The binder covers a patch of β-strands and adjoining loops on a PepSY-like domain-containing protein from Bacteroidales, a surface that mixes nonpolar and acidic side chains. The binder is a nanobody, numbered sequentially rather than by an antibody scheme. All structures and outcomes here are computed, not measured.

Target sequence: MKQKFLHMLPIVALMMMAFSLQGCDRDEKTIDFSGLPQTAQQFILRFFPGTETAYSKWEKDDGRKEYEVLLSDGTELKFDSSGVWLSVDCVFSSLPAGIIPAAIADDMAVRYPDAQAYKIEKEPGGYEISIDRSLDLYYSADGKFIREQRDF

Starting nanobody: QVQLVESGGGPVEAGGSLRLSCAASGRTLDDYVIAWFRQAPGKEREFLSVLMWKYGIYSIADSVKGRFTMSRDPAKITVYLQMNGLKPEDTAVYYCAASRSRSGSRLKLTGGYDDWGQGTQVTVSS

Co-folded model of the target and the binder:
């Protein structure tokens, strides 16, 4: 359903505003683990064995479906419509080995010895990785370090 | 900045229970974790538990697992620490702390939380 815009009415609008066309087309639905794309299911089973799904949902924004998963250990995951991961946020722990691309993991081990990564997000052209030194790291898709930025 | 006010401390007999409250204000907590710490006299501050505000999922330190639990009330913007089976060694000042969830490894960083309450005293008698 599309949200509609209404023209602002003088004064009476303080009481009765209806915003038509201001919103976007949104659907969302809670689903079971089995409702996730197979690629997403296999990612979770591979990297987060022994966790349970606290909830899963899909959200459709402007025709594109994304999946959000919360695991029992507090890990938040997002997947695209095909089940390919978009972000992994290990809120209470560190990222499992194998999620960060190997070239990036190798560079991080040299650049930030003993740092623990807890979040990775895919960005246009690369990755954003958050580490336990209050830094966000930016890498290109082919694994080259771009910059670091303090976590605000 | 999140403002945090602890309450619910006081004297309690060994074996008893207390529920501590931490009322939060100042901004939306959607991306926040809220934690409990304690500090006994002459000791370093000890992590106890942390909760994801958005979902209410929490993690508890092994030292108090099975005796302490954490929860939240979204309407009151308050987190709770339920403490059961209290022992004299639980005597301490209890603090709540808040930080954005982007620092998910903060369980490893004592004192790395951005905002802290003033603390509430818990005293457990023999």

At the start, the nanobody's CDR2 loop makes most of the contacts. Its Val50, Met52 and Ser59 lie against target Phe92, and its Tyr55 and Ile57 against target Leu70. Each trial alters the best design so far, called the reference.

## Trial 1

R102K+S103R changes two CDR3 residues: Arg102, which forms a backbone hydrogen bond with target Tyr118, and Ser103, which grazes target Tyr118 and Asp151. The prediction is essentially unchanged binding, so the reference stays. The nanobody shifts, Lys102 finds no lasting partner, and Arg103 rests on target Phe152. One contact may offset the other.

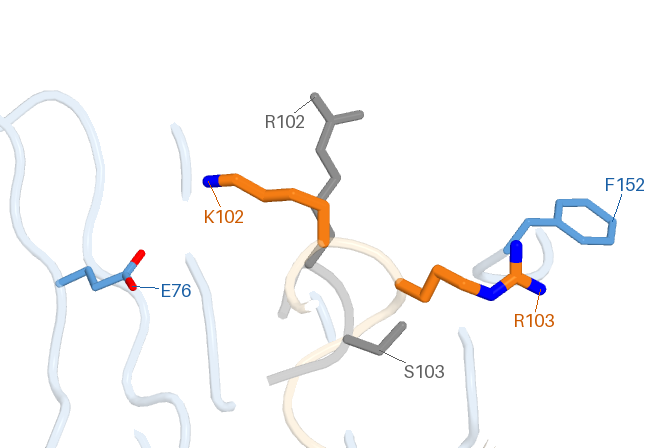
R102K+S103R near target Glu76 and Phe152, with the old binder laid onto the new pose, old side chains gray, new ones orange and target residues blue. The close-ups each come from a single predicted structure, whose polar contacts are dashed; a bond that most other predictions lack is treated as absent in the text.

## Trial 2

R102K+L107N again replaces Arg102, along with Leu107, which has no steady contact. According to the model, binding is about the same, and neither change is kept. In a shifted pose, Lys102 again loses the bond to target Tyr118, while Asn107 hydrogen-bonds to target Ser134 and the Asp132 backbone, perhaps compensating.

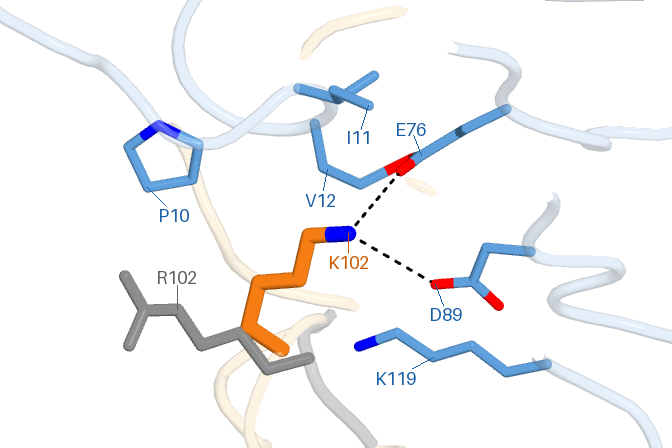
R102K near target Glu76, Asp89 and Lys119, with the old binder laid onto the new pose.

## Trial 3

V50D+L51P alters CDR2, where Val50 presses on target Phe92 and Leu51 only brushes it. The variant is predicted to bind far less tightly and is dropped. No reliable pose emerges. Aspartate is a poor partner for an aromatic ring, and proline can distort a strand, so either could be responsible.

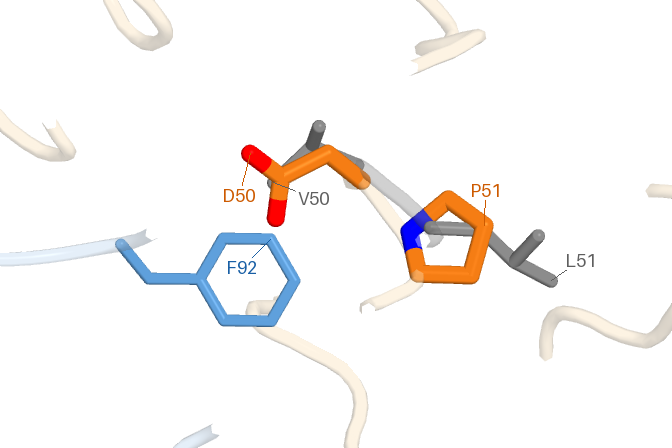
V50D+L51P beside target Phe92, with the variant laid onto the earlier pose.

## Trial 4

Y55N+Y58M removes two binder tyrosines. Tyr55 hydrogen-bonds to the target's own Tyr55 and packs against it, Leu70 and Glu76, while Tyr58 grazes target Phe92. The variant is expected to fall short of the reference and is set aside. Its placement is uncertain, possibly because asparagine cannot cover the surface that a ring does.

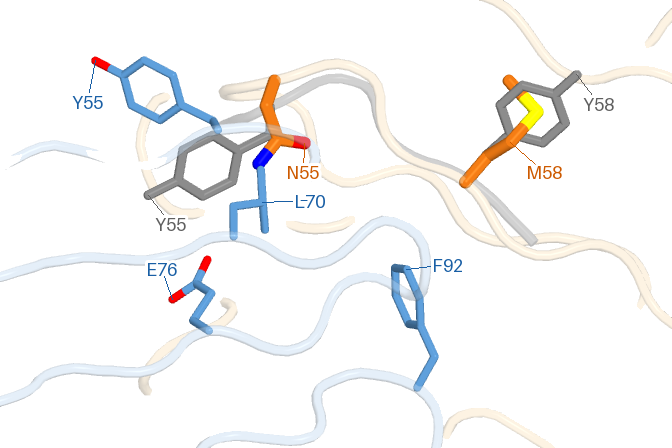
Y55N+Y58M with target Tyr55, Leu70, Glu76 and Phe92.

## Trial 5

I57V+S101R trims Ile57, which sits on target Leu70, and replaces CDR3's Ser101, which brushes target Val91. In the prediction, the pair boosts binding and becomes the reference.

As the pose shifts, Val57 touches target Leu70 and Ser72, and binder Arg106 hydrogen-bonds to the target Ser93 backbone. Arg101 lies on target Val91 and forms salt bridges with target Glu76 and Asp89. A long, positive side chain suits these acids, although its effect is not isolated.

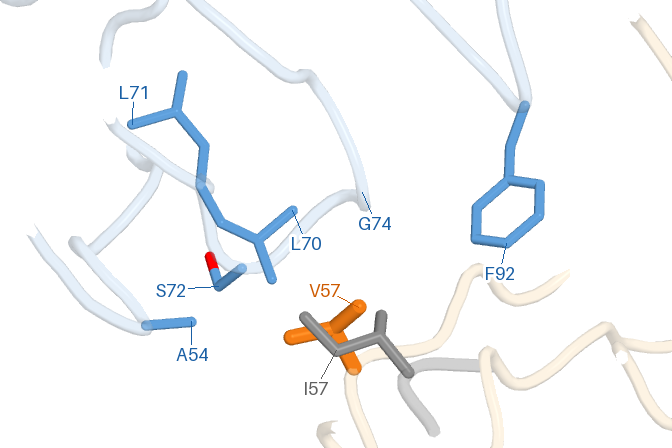
I57V with target Leu70, Ser72 and Gly74.

## Trial 6

V57N+R106L replaces Val57, on target Leu70 and Ser72, and Arg106, which binds the target Ser93 backbone and lies against Tyr118. The predicted result is a large loss of binding, so the reference stands. The nanobody moves, leaving Asn57 skimming target Gly74 and Phe92, and Leu106 on target Ser134. Losing both a nonpolar contact and a hydrogen bond probably explains the drop.

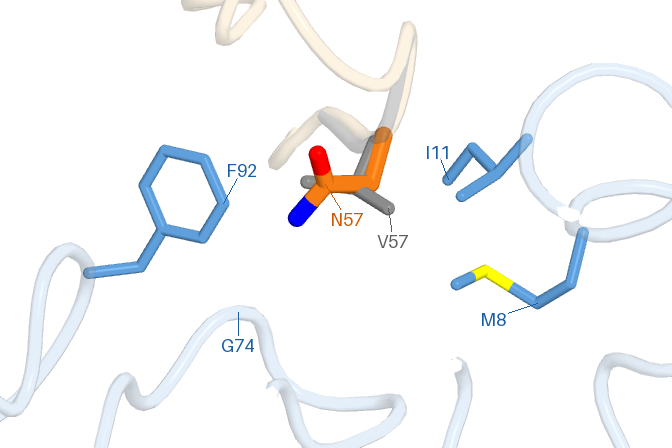
V57N near target Gly74 and Phe92, with the old binder laid onto the new pose.

## Trial 7

V33N+L109F changes CDR1's Val33, which packs against target Phe92, and CDR3's Leu109, which scarcely reaches it. The model indicates increased binding, and both changes are carried forward.

Asn33 only grazes target Val91 and Phe92, and Phe109 has no steady contact, so direct contacts do not explain the gain. It may come from the shifted pose, in which binder Ser103 hydrogen-bonds to target Asp89 and packs against Val91 and Tyr118. Meanwhile, binder Met52 leaves target Phe92, binder Val57 leaves target Ser72, and binder Arg101 loses its bridge to target Glu76.

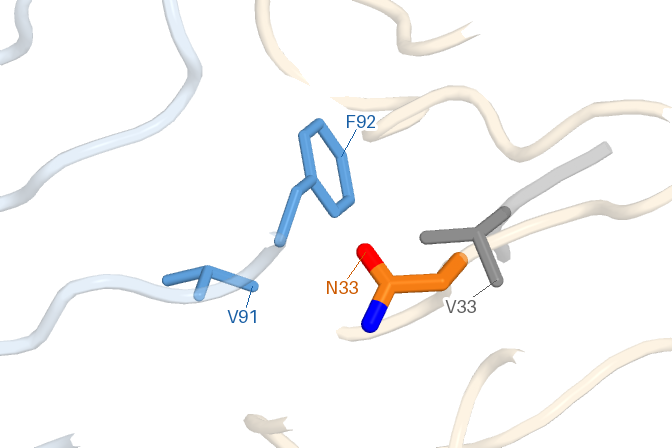
V33N beside target Val91 and Phe92.

## Trial 8

R102Y+R106L removes Arg102, now barely reaching target Val91 and Phe152, and Arg106, now salt-bridged to target Asp151. The variant is predicted to bind less tightly and is discarded. After a shift, Tyr102 has no stable contact and Leu106 merely brushes target Ser134. Leucine cannot pair with an acid, which may account for the loss.

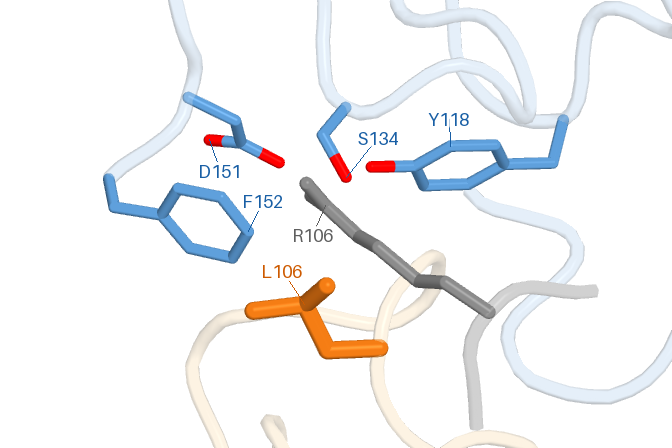
R106L with target Tyr118, Ser134, Asp151 and Phe152.

## Trial 9

M52T+R102P replaces Met52, which spans target Leu70, Gly74, Glu76 and Val91, and the lightly engaged Arg102. The variant is expected to fall far short of the reference, which stays.

In the altered pose, Thr52 touches target Phe92 and Pro102 touches target Tyr118. Binder Ser103 loses target Asp89 and Val91, and binder Arg106 loses target Asp151. Threonine may lack the reach of methionine, and proline may bend CDR3 away from its partners.

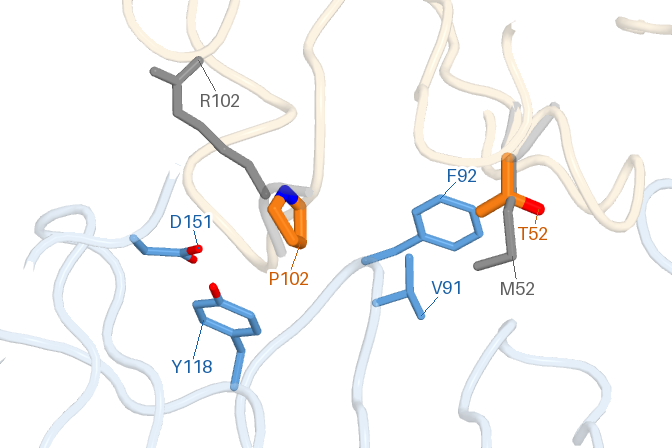
M52T+R102P near target Val91, Phe92 and Tyr118, with the old binder laid onto the new pose.

## Trial 10

V57T+S103W changes Val57, on target Leu70, and Ser103, which bonds to target Asp89 and lies against Val91 and Tyr118. In the model, this severely compromises binding, and it is not kept.

Thr57 only grazes target Asp73, while Trp103 lands on target Glu68, Leu77 and Lys78. Binder Met52 and Gly104 both lose target Val91, the latter giving up a backbone hydrogen bond. The bulky ring may displace the loop in this pose, and threonine's hydroxyl may suit target Leu70 poorly.

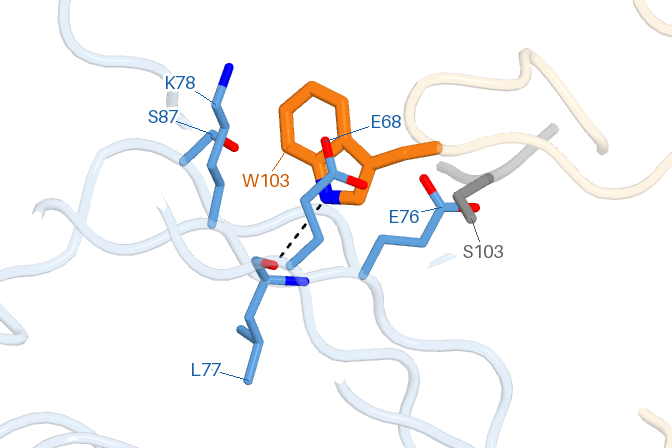
S103W with target Glu68, Leu77 and Lys78, the old binder laid onto the new pose.

## Trial 11

Y55S+G104L replaces binder Tyr55, resting on target Tyr55 and Leu70, and Gly104, whose backbone hydrogen-bonds to that of target Val91. The prediction is much weaker binding, so the reference remains. No dependable pose is found. Serine gives up the ring, and leucine may crowd a close approach between backbones.

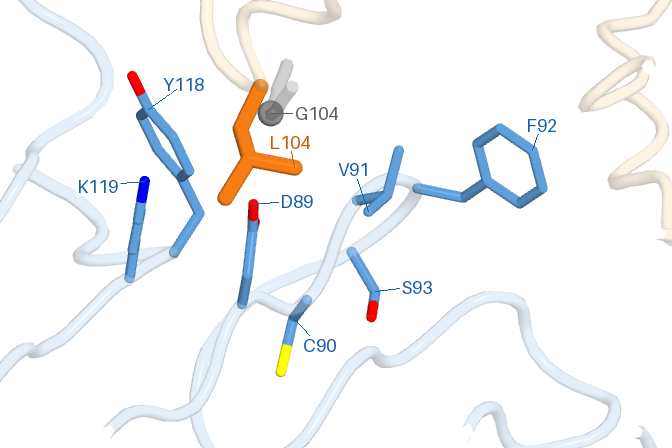
G104L near target Asp89, Val91 and Tyr118, with the variant laid onto the earlier pose.

## Trial 12

T28N+V57I alters CDR1's Thr28, which has no steady contact, and Val57, on target Leu70. The model leaves binding roughly unaffected, and the pair is not adopted. Asn28 remains unengaged, Ile57 keeps target Leu70, and binder Met52 regains target Phe92. Valine and isoleucine seem to serve about equally.

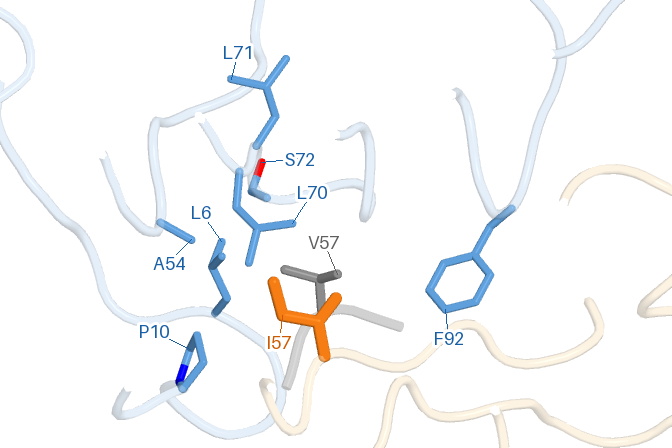
V57I with target Leu70, Ser72 and Phe92.

## Trial 13

G104Y+L107M replaces Gly104, backbone-bonded to target Val91, and Leu107, which now lies on target Val91 and Phe92. Predicted binding is far weaker, and the variant is dropped. It cannot be placed with confidence. Again, a large side chain may not fit where glycine sat, although the methionine could also contribute.

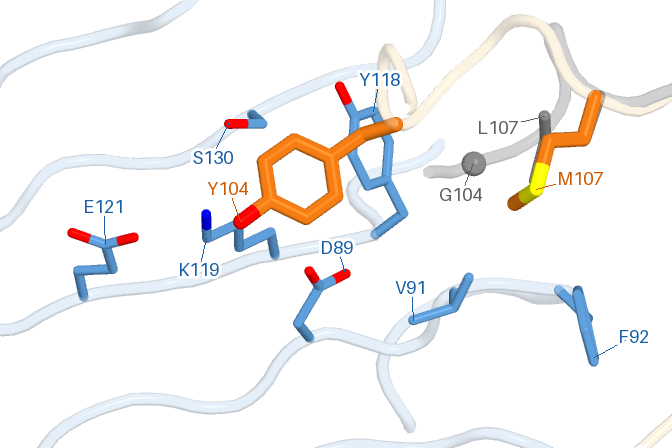
G104Y+L107M near target Val91, Phe92 and Tyr118, with the variant laid onto the earlier pose.

## Trial 14

S103A+S105L changes Ser103, which bonds to target Asp89 beside Val91 and Tyr118, and Ser105, which brushes target Asp132. The variant is expected to roughly equal the reference, which is retained.

Ala103 keeps the packing without the hydrogen bond, Leu105 meets target Ser93 and Gln116, and binder Arg106 gains a hydrogen bond to target Ser134. Either the serine's bond is dispensable or the new contacts make up for it.

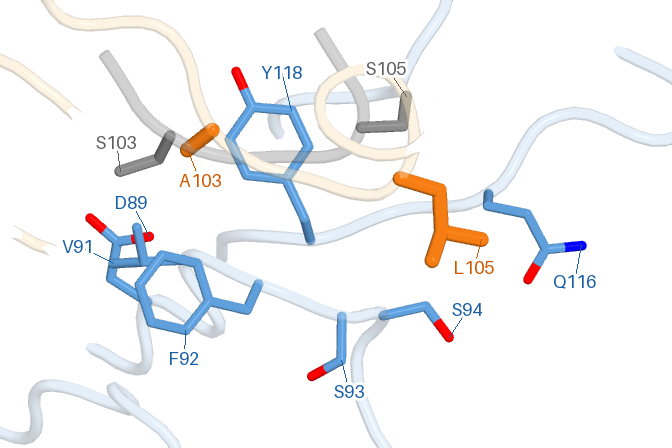
S103A+S105L with target Asp89, Val91, Ser93, Gln116 and Tyr118.

## Trial 15

N33G+Y55R replaces Asn33, which skims target Val91 and Phe92, and binder Tyr55, on target Tyr55 and Leu70. The computed effect is a steep loss of binding, so the reference holds. No convincing pose results, as with the other replacements of binder Tyr55. This points to the ring, though glycine could also loosen CDR1.

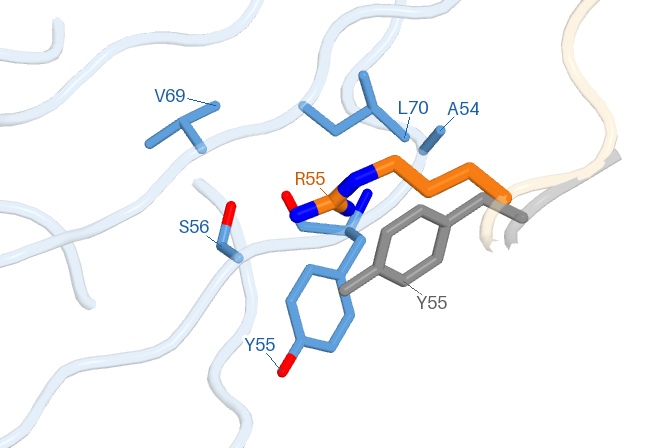
Y55R near target Tyr55 and Leu70, with the variant laid onto the earlier pose.

## Trial 16

M52Q+L107M changes Met52, across target Leu70, Gly74, Glu76 and Val91, and Leu107, on target Val91 and Phe92. The prediction is sharply reduced binding, and both changes are discarded. Gln52 hydrogen-bonds to target Glu76, and Met107 retains only target Phe92. One polar bond apparently cannot replace the lost packing.

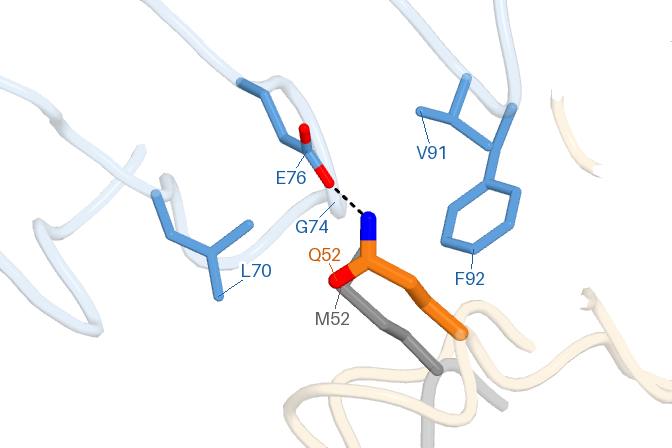
M52Q with target Leu70, Gly74, Glu76 and Val91.

## Trial 17

V57I+K108F changes Val57, on target Leu70, and CDR3's Lys108, which barely meets target Phe92. According to the model, binding increases, and this variant becomes the reference.

Ile57 covers target Leu70 and Gly74, and Phe108 packs against target Phe92. As the pose shifts, binder Met52 trades target Leu70 and Val91 for Phe92. Binder Arg101 regains its bridge to target Glu76, and binder Arg106 bonds to the target Phe152 backbone. Since V57I accompanied a neutral result earlier, the new aromatic pairing is the likelier cause, though it is not tested alone.

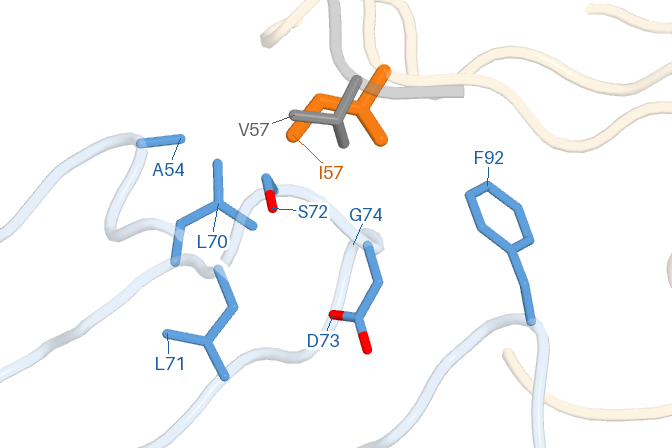
V57I with target Leu70, Gly74 and Phe92.

## What the target favors

The best design comes from trial 17 and carries V33N+S101R+K108F+L109F, with position 57 back at isoleucine. It is predicted to bind far better than the start, with moderate confidence in the modelled interface.

Final nanobody: QVQLVESGGGPVEAGGSLRLSCAASGRTLDDYNIAWFRQAPGKEREFLSVLMWKYGIYSIADSVKGRFTMSRDPAKITVYLQMNGLKPEDTAVYYCAASRRRSGSRLFFTGGYDDWGQGTQVTVSS

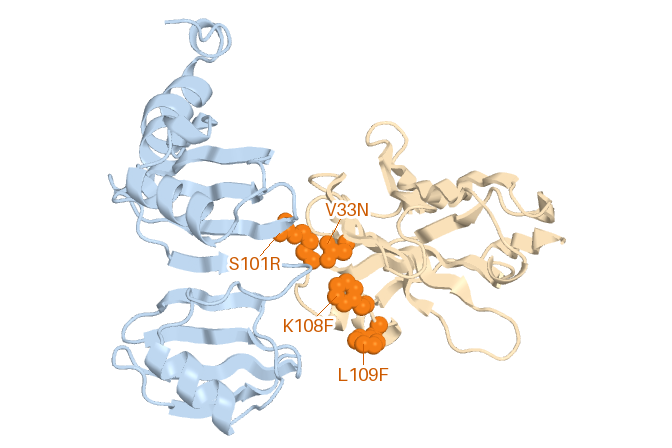
The final complex, with the target pale blue, the binder pale orange and side chains that differ from the start as orange spheres.

The predictions favor nonpolar cover for two target sites. Target Phe92 is surrounded by binder Val50, Met52, Leu107 and Phe108, with Ser59 alongside. Target Leu70 takes binder Tyr55 and an isoleucine or valine at 57.

Nearby, they favor binder arginines at 101 and 106, paired with target Glu76 and Asp151. Between them, serine or alanine at binder 103 fits against target Val91 and Tyr118, and glycine at 104 lets the backbone bond to target Val91.

Because every change is tested in a pair, the cautions are inferences. The predictions argue against charged or more polar replacements at binder positions 50, 52 and 57, and against losing the ring at 55 or the arginine at 106. They also disfavor proline at 51 or 102, tryptophan at 103, bulk at 104 and methionine at 107.